# Reading a Nanobody Interface on an UrcA Family Protein

The target is an UrcA family protein from a Porticoccaceae bacterium; the chain used here may be only one domain of it.

Target sequence: MSSLILLMVLPAMSFASSWAPVEEGVAVSGKVHAIKKSKKYRSVEKCRAYAETKSVVVAFTLDANKGTCSTYTSVRSRPAKEGAISQVKG

The binder is a nanobody, a single antibody domain that grips mainly through three loops, CDR1 to CDR3. Residues are numbered sequentially along each chain as shown.

Starting binder sequence: QVQLQESGGGLVQAGGSLRLSCAVSGIDVSTALSYWYRQAPGKQRELVAIINTEDLQFYADSAKGRFTISRDNTKNTVYLQMDNLKPEDTAVYYCNARRGGNSYWGQGTQVTVSS

Here is the predicted structure of the unmutated complex.
């Protein structure tokens, strides 16, 4: 009985993802860390990889209209934005 | 009236390639954000790629570095080139165009990748 309860708690806490699921059509409003405009940041994978190199970064927005990968040190809100793809660390 | 029609799907062996087309009428695709989505059985629809009005391309994780979005403004058509296909790419693929706060969808084209 007790070992089943322990297994259910430990795996969930030990192996949680560092990123919440990708949100399409939603941006980040918060304290900006960097804005990257070059082609090498124009995928979710590349923008996220850049964000992961910076421990202070907690979120990013890939904006297809502006062509930017923006990173943030804080999240104030998650506004709807056409052409945005974003993630927050979770 | 705005219409989007996908084509180019079908059955393909793993490792193969397909080129999907999205023929658009009623709007000029050069003035719209154009998207490819896919939906596998039992899964939520997921974004694959975006091409903007300035021909900049953006890729979601599902593209896996193997897919390329493009546009031919003279044919008013958006494409998805799909290379090195895998069974996990099996899905209905949809194009979507967004302009002026409006969203227009095609009916989808089936892609089936056999192992």
């Amino acid at each position: 009985m007790s070992s089943l309860i322990l297994l259910m708690v430990l795996p969930a806490m030990s192996f949680a993802s560092s990123w919440a699921p990708v949100e399409e059509g939603v941006a980040v409003s918060g304290k900006v860390h960097a804005i990257k405009k070059s082609k090498k940041y124009r995928s979710v994978e590349k923008c996220r990889a850049y964000a992961e190199t910076k421990s202070v970064v907690v979120a990013f927005t890939l904006d297809a209209n502006k062509g930017t990968c923006s990173t943030y040190t804080s999240v104030r809100s998650r506004p709807a934005k056409e052409g945005a793809i974003s993630q927050v660390k979770g | 009236q705005v219409q989007l029609q996908e084509s180019g799907g079908g059955l393909v062996q793993a490792g193969g390639s397909l080129r999907l087309s999205c023929a658009v009428s009623g709007i000029d695709v050069s003035t719209a954000l154009s998207y490819w989505y896919r939906q596998a059985p039992g899964k939520q629809r997921e974004l694959v790629a975006i091409i903007n009005t300035e021909d900049l391309q953006f890729y979601a994780d599902s593209a896996k570095g193997r897919f390329t979005i493009s546009r031919d403004n003279t044919k008013n058509t958006v494409y998805l080139q799909m290379d090195n296909l895998k069974p996990e790419d099996t899905a209905v693929y949809y194009c979507n165009a967004r302009r002026g706060g409006n969203s227009y969808w095609g009916q989808g084209t089936q892609v089936t990748v056999s192992s």

Every structure and every effect on binding described here is computed, not measured at the bench.

The target site mixes several surfaces. L62, A64 and I85 offer greasy patches, E24 and E82 carry negative charge, and R42 and R48 carry positive charge. In the starting model, the binder's F58 covers R42, L62, A64 and G67, while L47 rests against E24 and I85. Y37 hydrogen-bonds to E24, and D61 forms a salt bridge with R48. The starting design is the first current lead.

## Q57E with R98K

Do the replacements Q57E in CDR2 and R98K in CDR3, made together, improve the binder's predicted affinity for the target? In the current lead, Q57 makes only a light contact with the target's R42, and R98 lies against E82.

No, predicted affinity drops by a large margin, and the lead is unchanged. The model cannot settle on a reliable placement, so there are no new contacts to read. Simple charge does not explain the result: glutamate should suit nearby R42, and lysine keeps the positive charge beside E82.

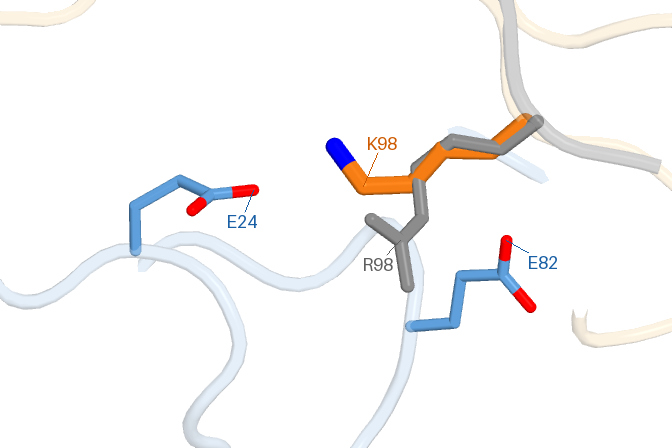
Close-up of R98K near target residues E24 and E82, with the old side chain gray, the new one orange and the target blue. These views use one predicted model apiece and draw its polar contacts as dashes; the description keeps to bonds found in a majority of the models.

## I50L, N52I and R98Y

Suppose someone swaps in I50L and N52I in CDR2, along with R98Y in CDR3. Is that a predicted upgrade for binding? I50 sits against the target's A64, the side chain of N52 hydrogen-bonds to the backbone of A64, and R98 lies against E82.

No, it is a large predicted downgrade, and the lead stays put. Again the binder has no dependable modelled position. A likely reason is lost polarity: isoleucine's side chain cannot hydrogen-bond as N52 does, and tyrosine gives up the positive charge facing E82. The trial cannot divide the blame among the three replacements.

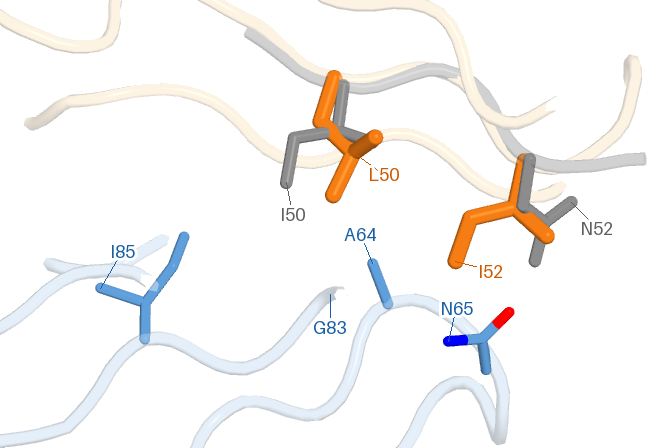
Close-up of I50L and N52I, laid onto the earlier design's pose, with target residues A64, N65, G83 and I85.

## N52Y, Y59E and R98K

Is the set N52Y, Y59E and R98K a predicted upgrade over the current lead? N52 supplies the side-chain hydrogen bond to the backbone of A64. Y59, at the end of CDR2, pairs backbone to backbone with the target's R42 and V44. R98 rests on E82.

No, it is a steep predicted downgrade, and nothing is carried forward. The modelled placement is too uncertain to show what the new residues do. Tyrosine is much bulkier than asparagine, and glutamate lacks Y59's aromatic ring, so either change may contribute.

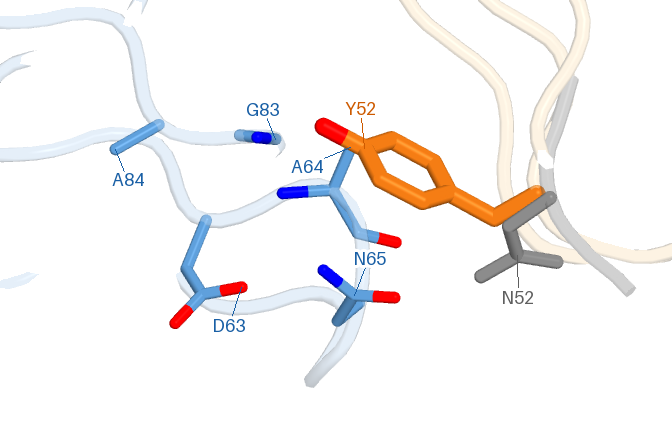
Close-up of N52Y, laid onto the earlier design's pose, with target residues D63, A64, N65, G83 and A84.

## Q57A with R98K

How would you classify the predicted effect of Q57A plus R98K on interface affinity: enhancing, neutral or detrimental? Q57 lightly touches R42, and R98 lies against E82.

Enhancing: the model predicts a plain improvement, so A57 and K98 join the current lead. A57 keeps the light contact with R42, and K98 still lies along E82, where its positive charge suits the glutamate. Elsewhere, Y35 gains a hydrogen bond to E82 and I50 now also meets I85. The first trial differs from this one only at position 57, so beside K98 the model clearly prefers alanine to glutamate. The contacts do not show why.

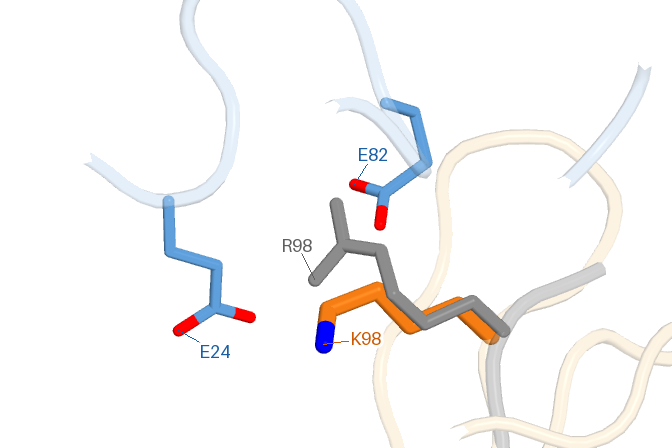
Close-up of R98K with target residues E24 and E82.

## L33T with I50V

Would L33T in CDR1 and I50V in CDR2 reduce how well the binder is predicted to hold the target? L33 sits against N65, and I50 covers A64 and I85.

Yes, the predicted hold is plainly reduced, and the lead stays as it was. The binder takes up a different pose, in which T33 has no lasting contact and V50 rests on the target's V26 instead. Both new side chains are smaller, and threonine is also less greasy, so weaker anchoring is a reasonable inference. Which replacement matters more is unknown.

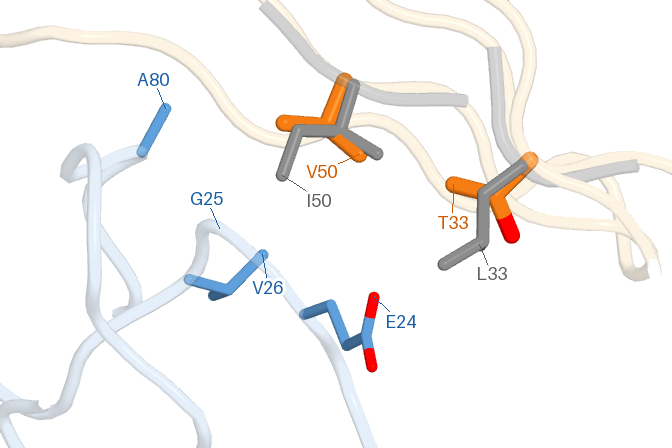
Close-up of L33T and I50V, with the old binder laid onto the new pose, near target residues E24, G25, V26 and A80.

## Y35F with Y59H

Are Y35F and Y59H tolerated without a predicted loss of affinity? Y35 in CDR1 hydrogen-bonds to E82, while Y59 holds its backbone pairing with R42 and V44.

No, much of the predicted affinity is lost, and both tyrosines remain in the lead. The model finds no trustworthy placement. Phenylalanine is tyrosine without the hydroxyl group, so it cannot make Y35's side-chain hydrogen bond to E82. That probably hurts, but Y59H changes at the same time.

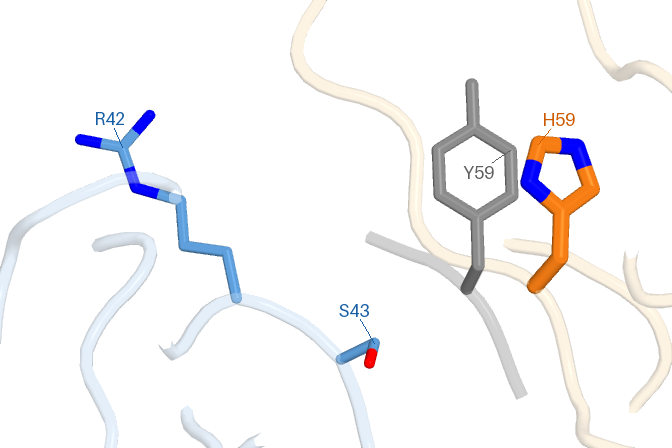
Close-up of Y59H with target residues R42 and S43.

## Y35V, F58V and Y59Q

Do Y35V, F58V and Y59Q together improve predicted affinity? Y35 hydrogen-bonds to E82, F58 spreads over R42, L62, A64 and G67, and Y59 pairs through its backbone with R42 and V44.

No, predicted affinity falls heavily, and the lead is kept. V35 loses touch with the target, V58 keeps only L62 and A64, and Q59 keeps only the backbone bond to V44. L33 also leaves N65, although N52 gains a hydrogen bond to that residue's backbone. The likely reason is size: valine is too small to cover what the aromatic residues covered.

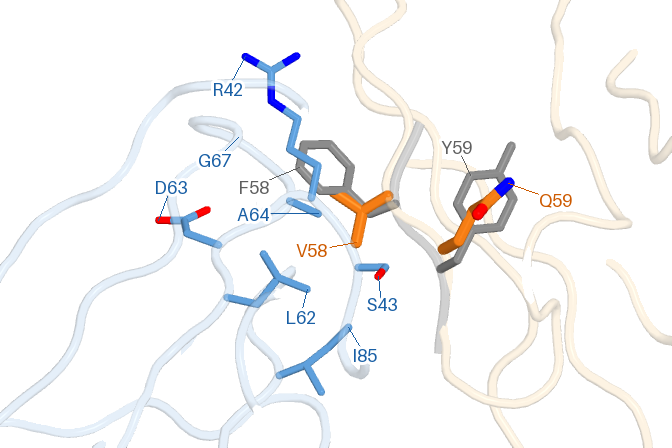
Close-up of F58V and Y59Q with target residues R42, S43, L62, D63, A64, G67 and I85.

## V29S, T53P and E54R

Suppose someone swaps in V29S in CDR1 with T53P and E54R in CDR2. Is that a predicted upgrade? None of the three old residues has a lasting contact with the target.

Yes, it is a plain predicted upgrade, and S29, P53 and R54 join A57 and K98 in the current lead. S29 and P53 still make no lasting contact, but the side chain of R54 now hydrogen-bonds to the backbone of N65. Arginine is long and polar, so this new bond is the likeliest source of the gain, though no trial isolates it.

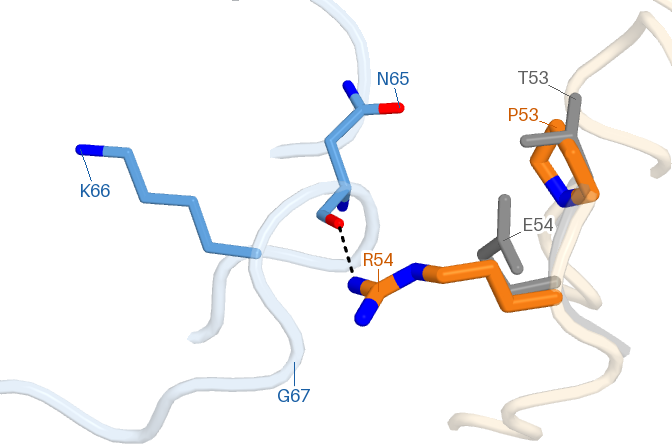
Close-up of T53P and E54R with target residues N65, K66 and G67.

## A57Q with Y59S

Is the pair A57Q and Y59S a predicted upgrade over the current lead? A57 lightly touches R42. Y59 pairs through its backbone with R42 and V44, and its side chain rests on S43.

No, it is a large predicted downgrade, and A57 and Y59 stay. Q57 touches R42 about as lightly as alanine did. S59, however, loses the backbone pairing and merely brushes R42, S43 and V44. Serine lacks tyrosine's broad ring, which may leave this edge poorly held.

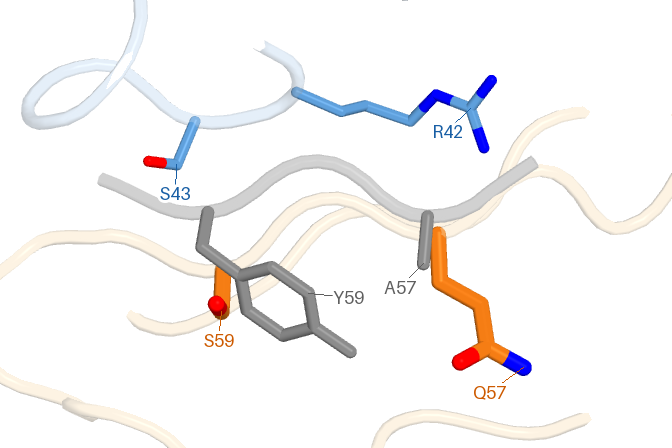
Close-up of A57Q and Y59S with target residues R42 and S43.

## R54N with F58N

Is the predicted effect of R54N and F58N enhancing, neutral or detrimental? R54 hydrogen-bonds to the backbone of N65, and F58 covers R42, L62, A64 and G67.

Detrimental, and strongly so by prediction; the lead does not change. No reliable pose emerges. Asparagine is small and polar, a poor match for the greasy surface of L62 and A64 beneath F58. The shorter residue at position 54 may add to the loss.

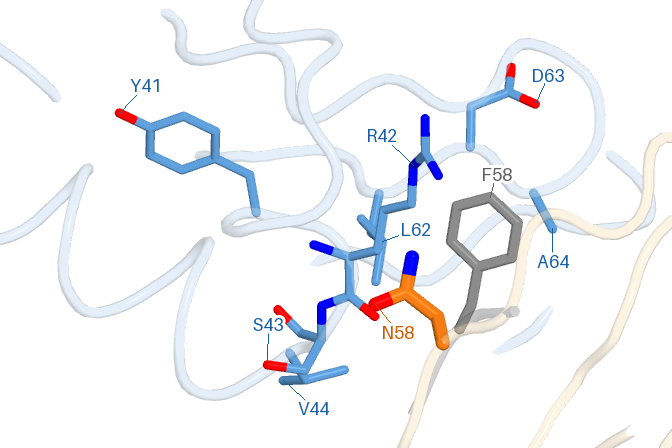
Close-up of F58N, laid onto the earlier design's pose, with target residues Y41, R42, S43, V44, L62, D63 and A64.

## Y35F with Y59I

Do Y35F and Y59I reduce how well the binder is predicted to hold on? Y35 hydrogen-bonds to E82, and Y59 combines backbone bonds to R42 and V44 with contact on S43.

Yes, the predicted hold weakens greatly, and the lead stands. Neither F35 nor I59 keeps a lasting contact. L33 separates from E82, while the binder's D61 leaves V44 and comes near E45, which has the same negative charge. Isoleucine is greasy but not aromatic, so grease alone does not seem to replace Y59, although Y35F clouds the comparison.

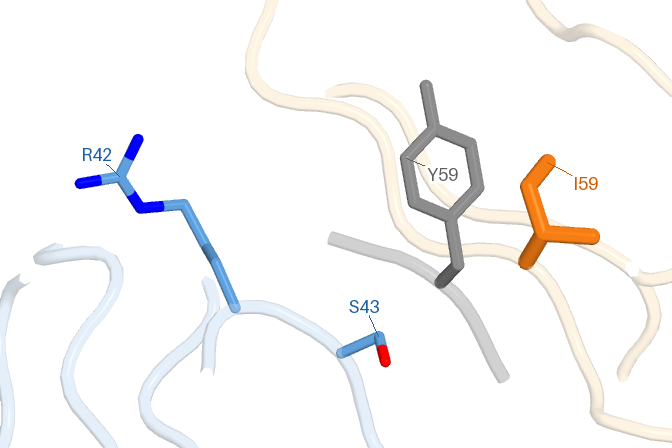
Close-up of Y59I with target residues R42 and S43.

## L33F with L56G

Are L33F and L56G tolerated without a predicted loss of affinity? L33 in CDR1 rests on N65 and E82, and L56 in CDR2 lies against R42.

No, the predicted loss is large, and both leucines stay. The binder settles in a different pose, where F33 only grazes V22, E23 and E24 and G56 touches nothing steadily. Glycine has no side chain with which to cover R42, and phenylalanine is bulkier than leucine. Either could disturb the fit.

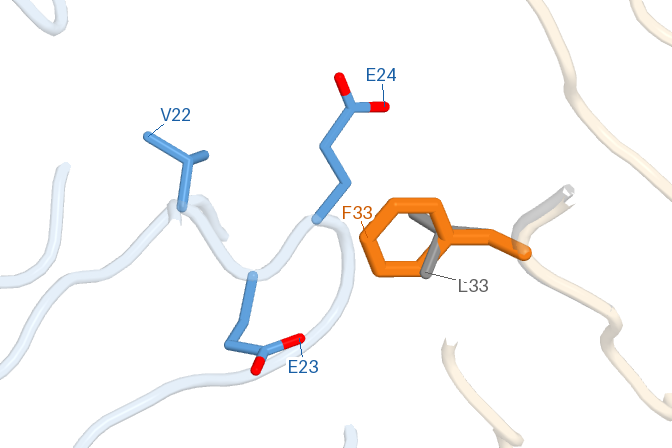
Close-up of L33F, with the old binder laid onto the new pose, near target residues V22, E23 and E24.

## I50V with N52T

Does the pair I50V and N52T improve the binder's predicted affinity? I50 sits against A64, and N52's side chain hydrogen-bonds to the backbone of the same residue.

No, predicted affinity drops sharply, and the lead is retained. The model gives no dependable placement. Threonine is still polar but smaller than asparagine, and valine is smaller than isoleucine, so contact around A64 may suffer. The two effects cannot be separated.

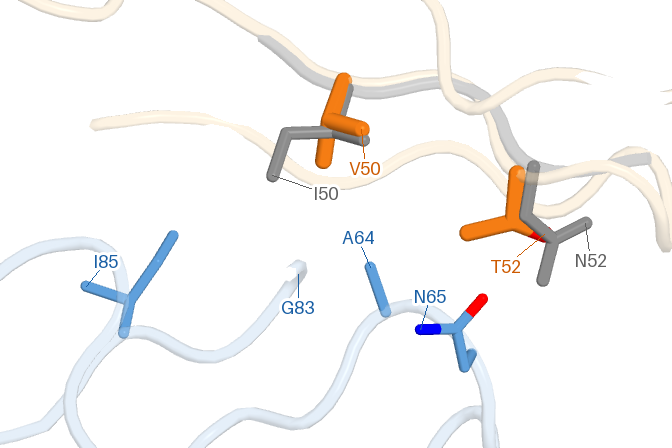
Close-up of I50V and N52T, laid onto the earlier design's pose, with target residues A64, N65, G83 and I85.

## S34M, L56R and K98R

Suppose someone swaps in S34M, L56R and K98R. Is that a predicted upgrade? S34 makes no lasting contact, L56 covers R42, and K98 lies against E82.

No, it is a large predicted downgrade, and the lead remains. M34 stays out of contact and R98 still meets E82. R56 also still lies on R42, but now two positive charges sit close together, and their repulsion is the likeliest reason. Y35 loses its hydrogen bond to E82, and Y59 loses S43.

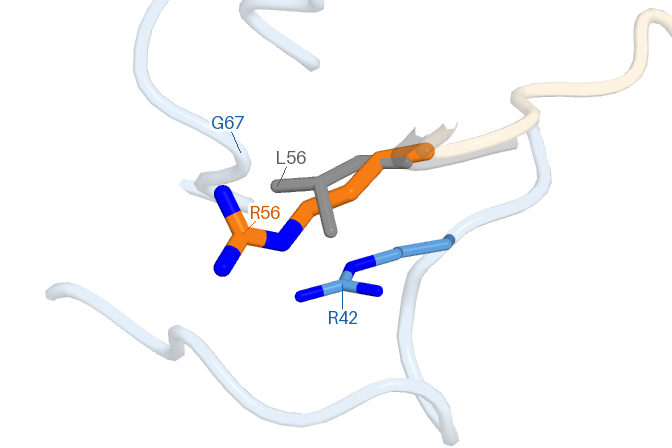
Close-up of L56R with target residues R42 and G67.

## R54K with F58M

Is the pair R54K and F58M a predicted upgrade over the current lead? R54 hydrogen-bonds to the backbone of N65, and F58 covers R42, L62, A64 and G67.

No, it is a sideways move: predicted binding is about the same, so R54 and F58 stay. K54 loses its steady contact, and L33 leaves N65. M58, though, keeps all of F58's contacts and adds D63 and T68, while Y35 and N52 gain hydrogen bonds to the backbones of G83 and N65. Methionine is long and greasy, which may let it stand in for phenylalanine.

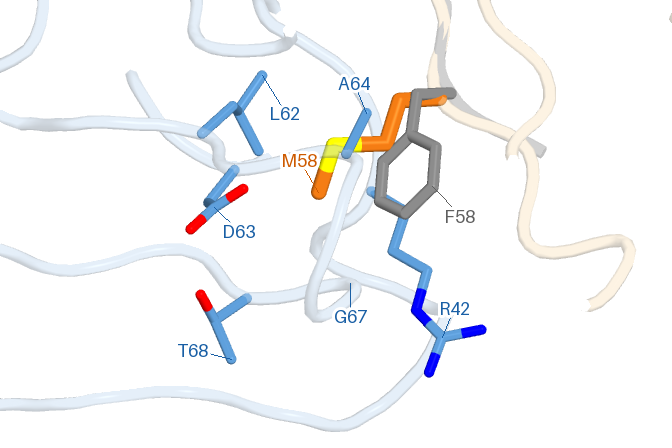
Close-up of F58M with target residues R42, L62, D63, A64, G67 and T68.

## N52G, F58W and Y59I

Is the predicted effect of N52G, F58W and Y59I on affinity enhancing, neutral or detrimental? N52 hydrogen-bonds to the backbone of A64, F58 covers R42, L62, A64 and G67, and Y59 holds R42, S43 and V44.

Detrimental: predicted affinity is plainly worse, and the lead stays. The pose shifts. G52 just grazes A64, W58 moves to E24 and I85, and I59 has no steady contact. L33, I50 and P53 pick up A64, E24 and N65 respectively, but Y37 loses E24 and L47 loses I85. Tryptophan is larger than phenylalanine and may not fit the same space.

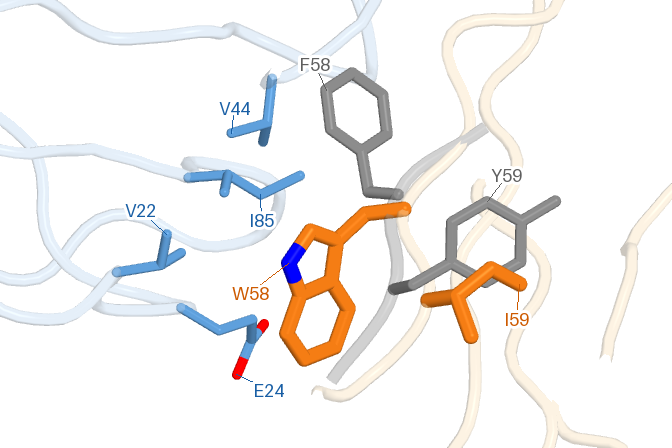
Close-up of F58W and Y59I, with the old binder laid onto the new pose, near target residues V22, E24, V44 and I85.

## The best design

The overall best is the lead carrying V29S, T53P, E54R, Q57A and R98K. Its predicted binding is far better than the starting design's, and its interface is modelled with confidence.

Final binder sequence: QVQLQESGGGLVQAGGSLRLSCAVSGIDSSTALSYWYRQAPGKQRELVAIINPRDLAFYADSAKGRFTISRDNTKNTVYLQMDNLKPEDTAVYYCNAKRGGNSYWGQGTQVTVSS

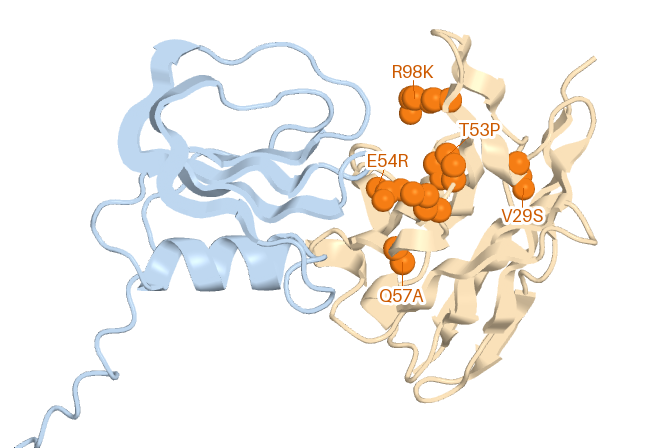
The whole final complex, with the target pale blue, the binder pale orange and the side chains that differ from the start shown as orange spheres.

## What this target wants from a binder

The predictions favor a large, greasy side chain at position 58, over the target's R42, L62, A64 and G67. Phenylalanine serves, and methionine appears to hold level; sets containing valine, asparagine or tryptophan there all fare worse.

Beside it, the predictions favor tyrosine at 59, along R42, S43 and V44. Every set that replaces it loses, though never with Y59 changed alone. The same caution applies to Y35, which reaches E82, and to N52, which bonds to the backbone of A64.

Leucine at 33, isoleucine at 50 and leucine at 56 also look worth keeping. At 56, avoid a positive charge against R42. At 98, a positive residue suits E82, and lysine is the one in the best design. At 57, small alanine is favored over glutamate. Arginine at 54 adds a bond to N65, but the level result with lysine suggests that this bond may not be essential.

Y37, L47 and D61 are never varied. Their contacts with E24, I85 and R48 argue for leaving them alone, but that remains an untested inference.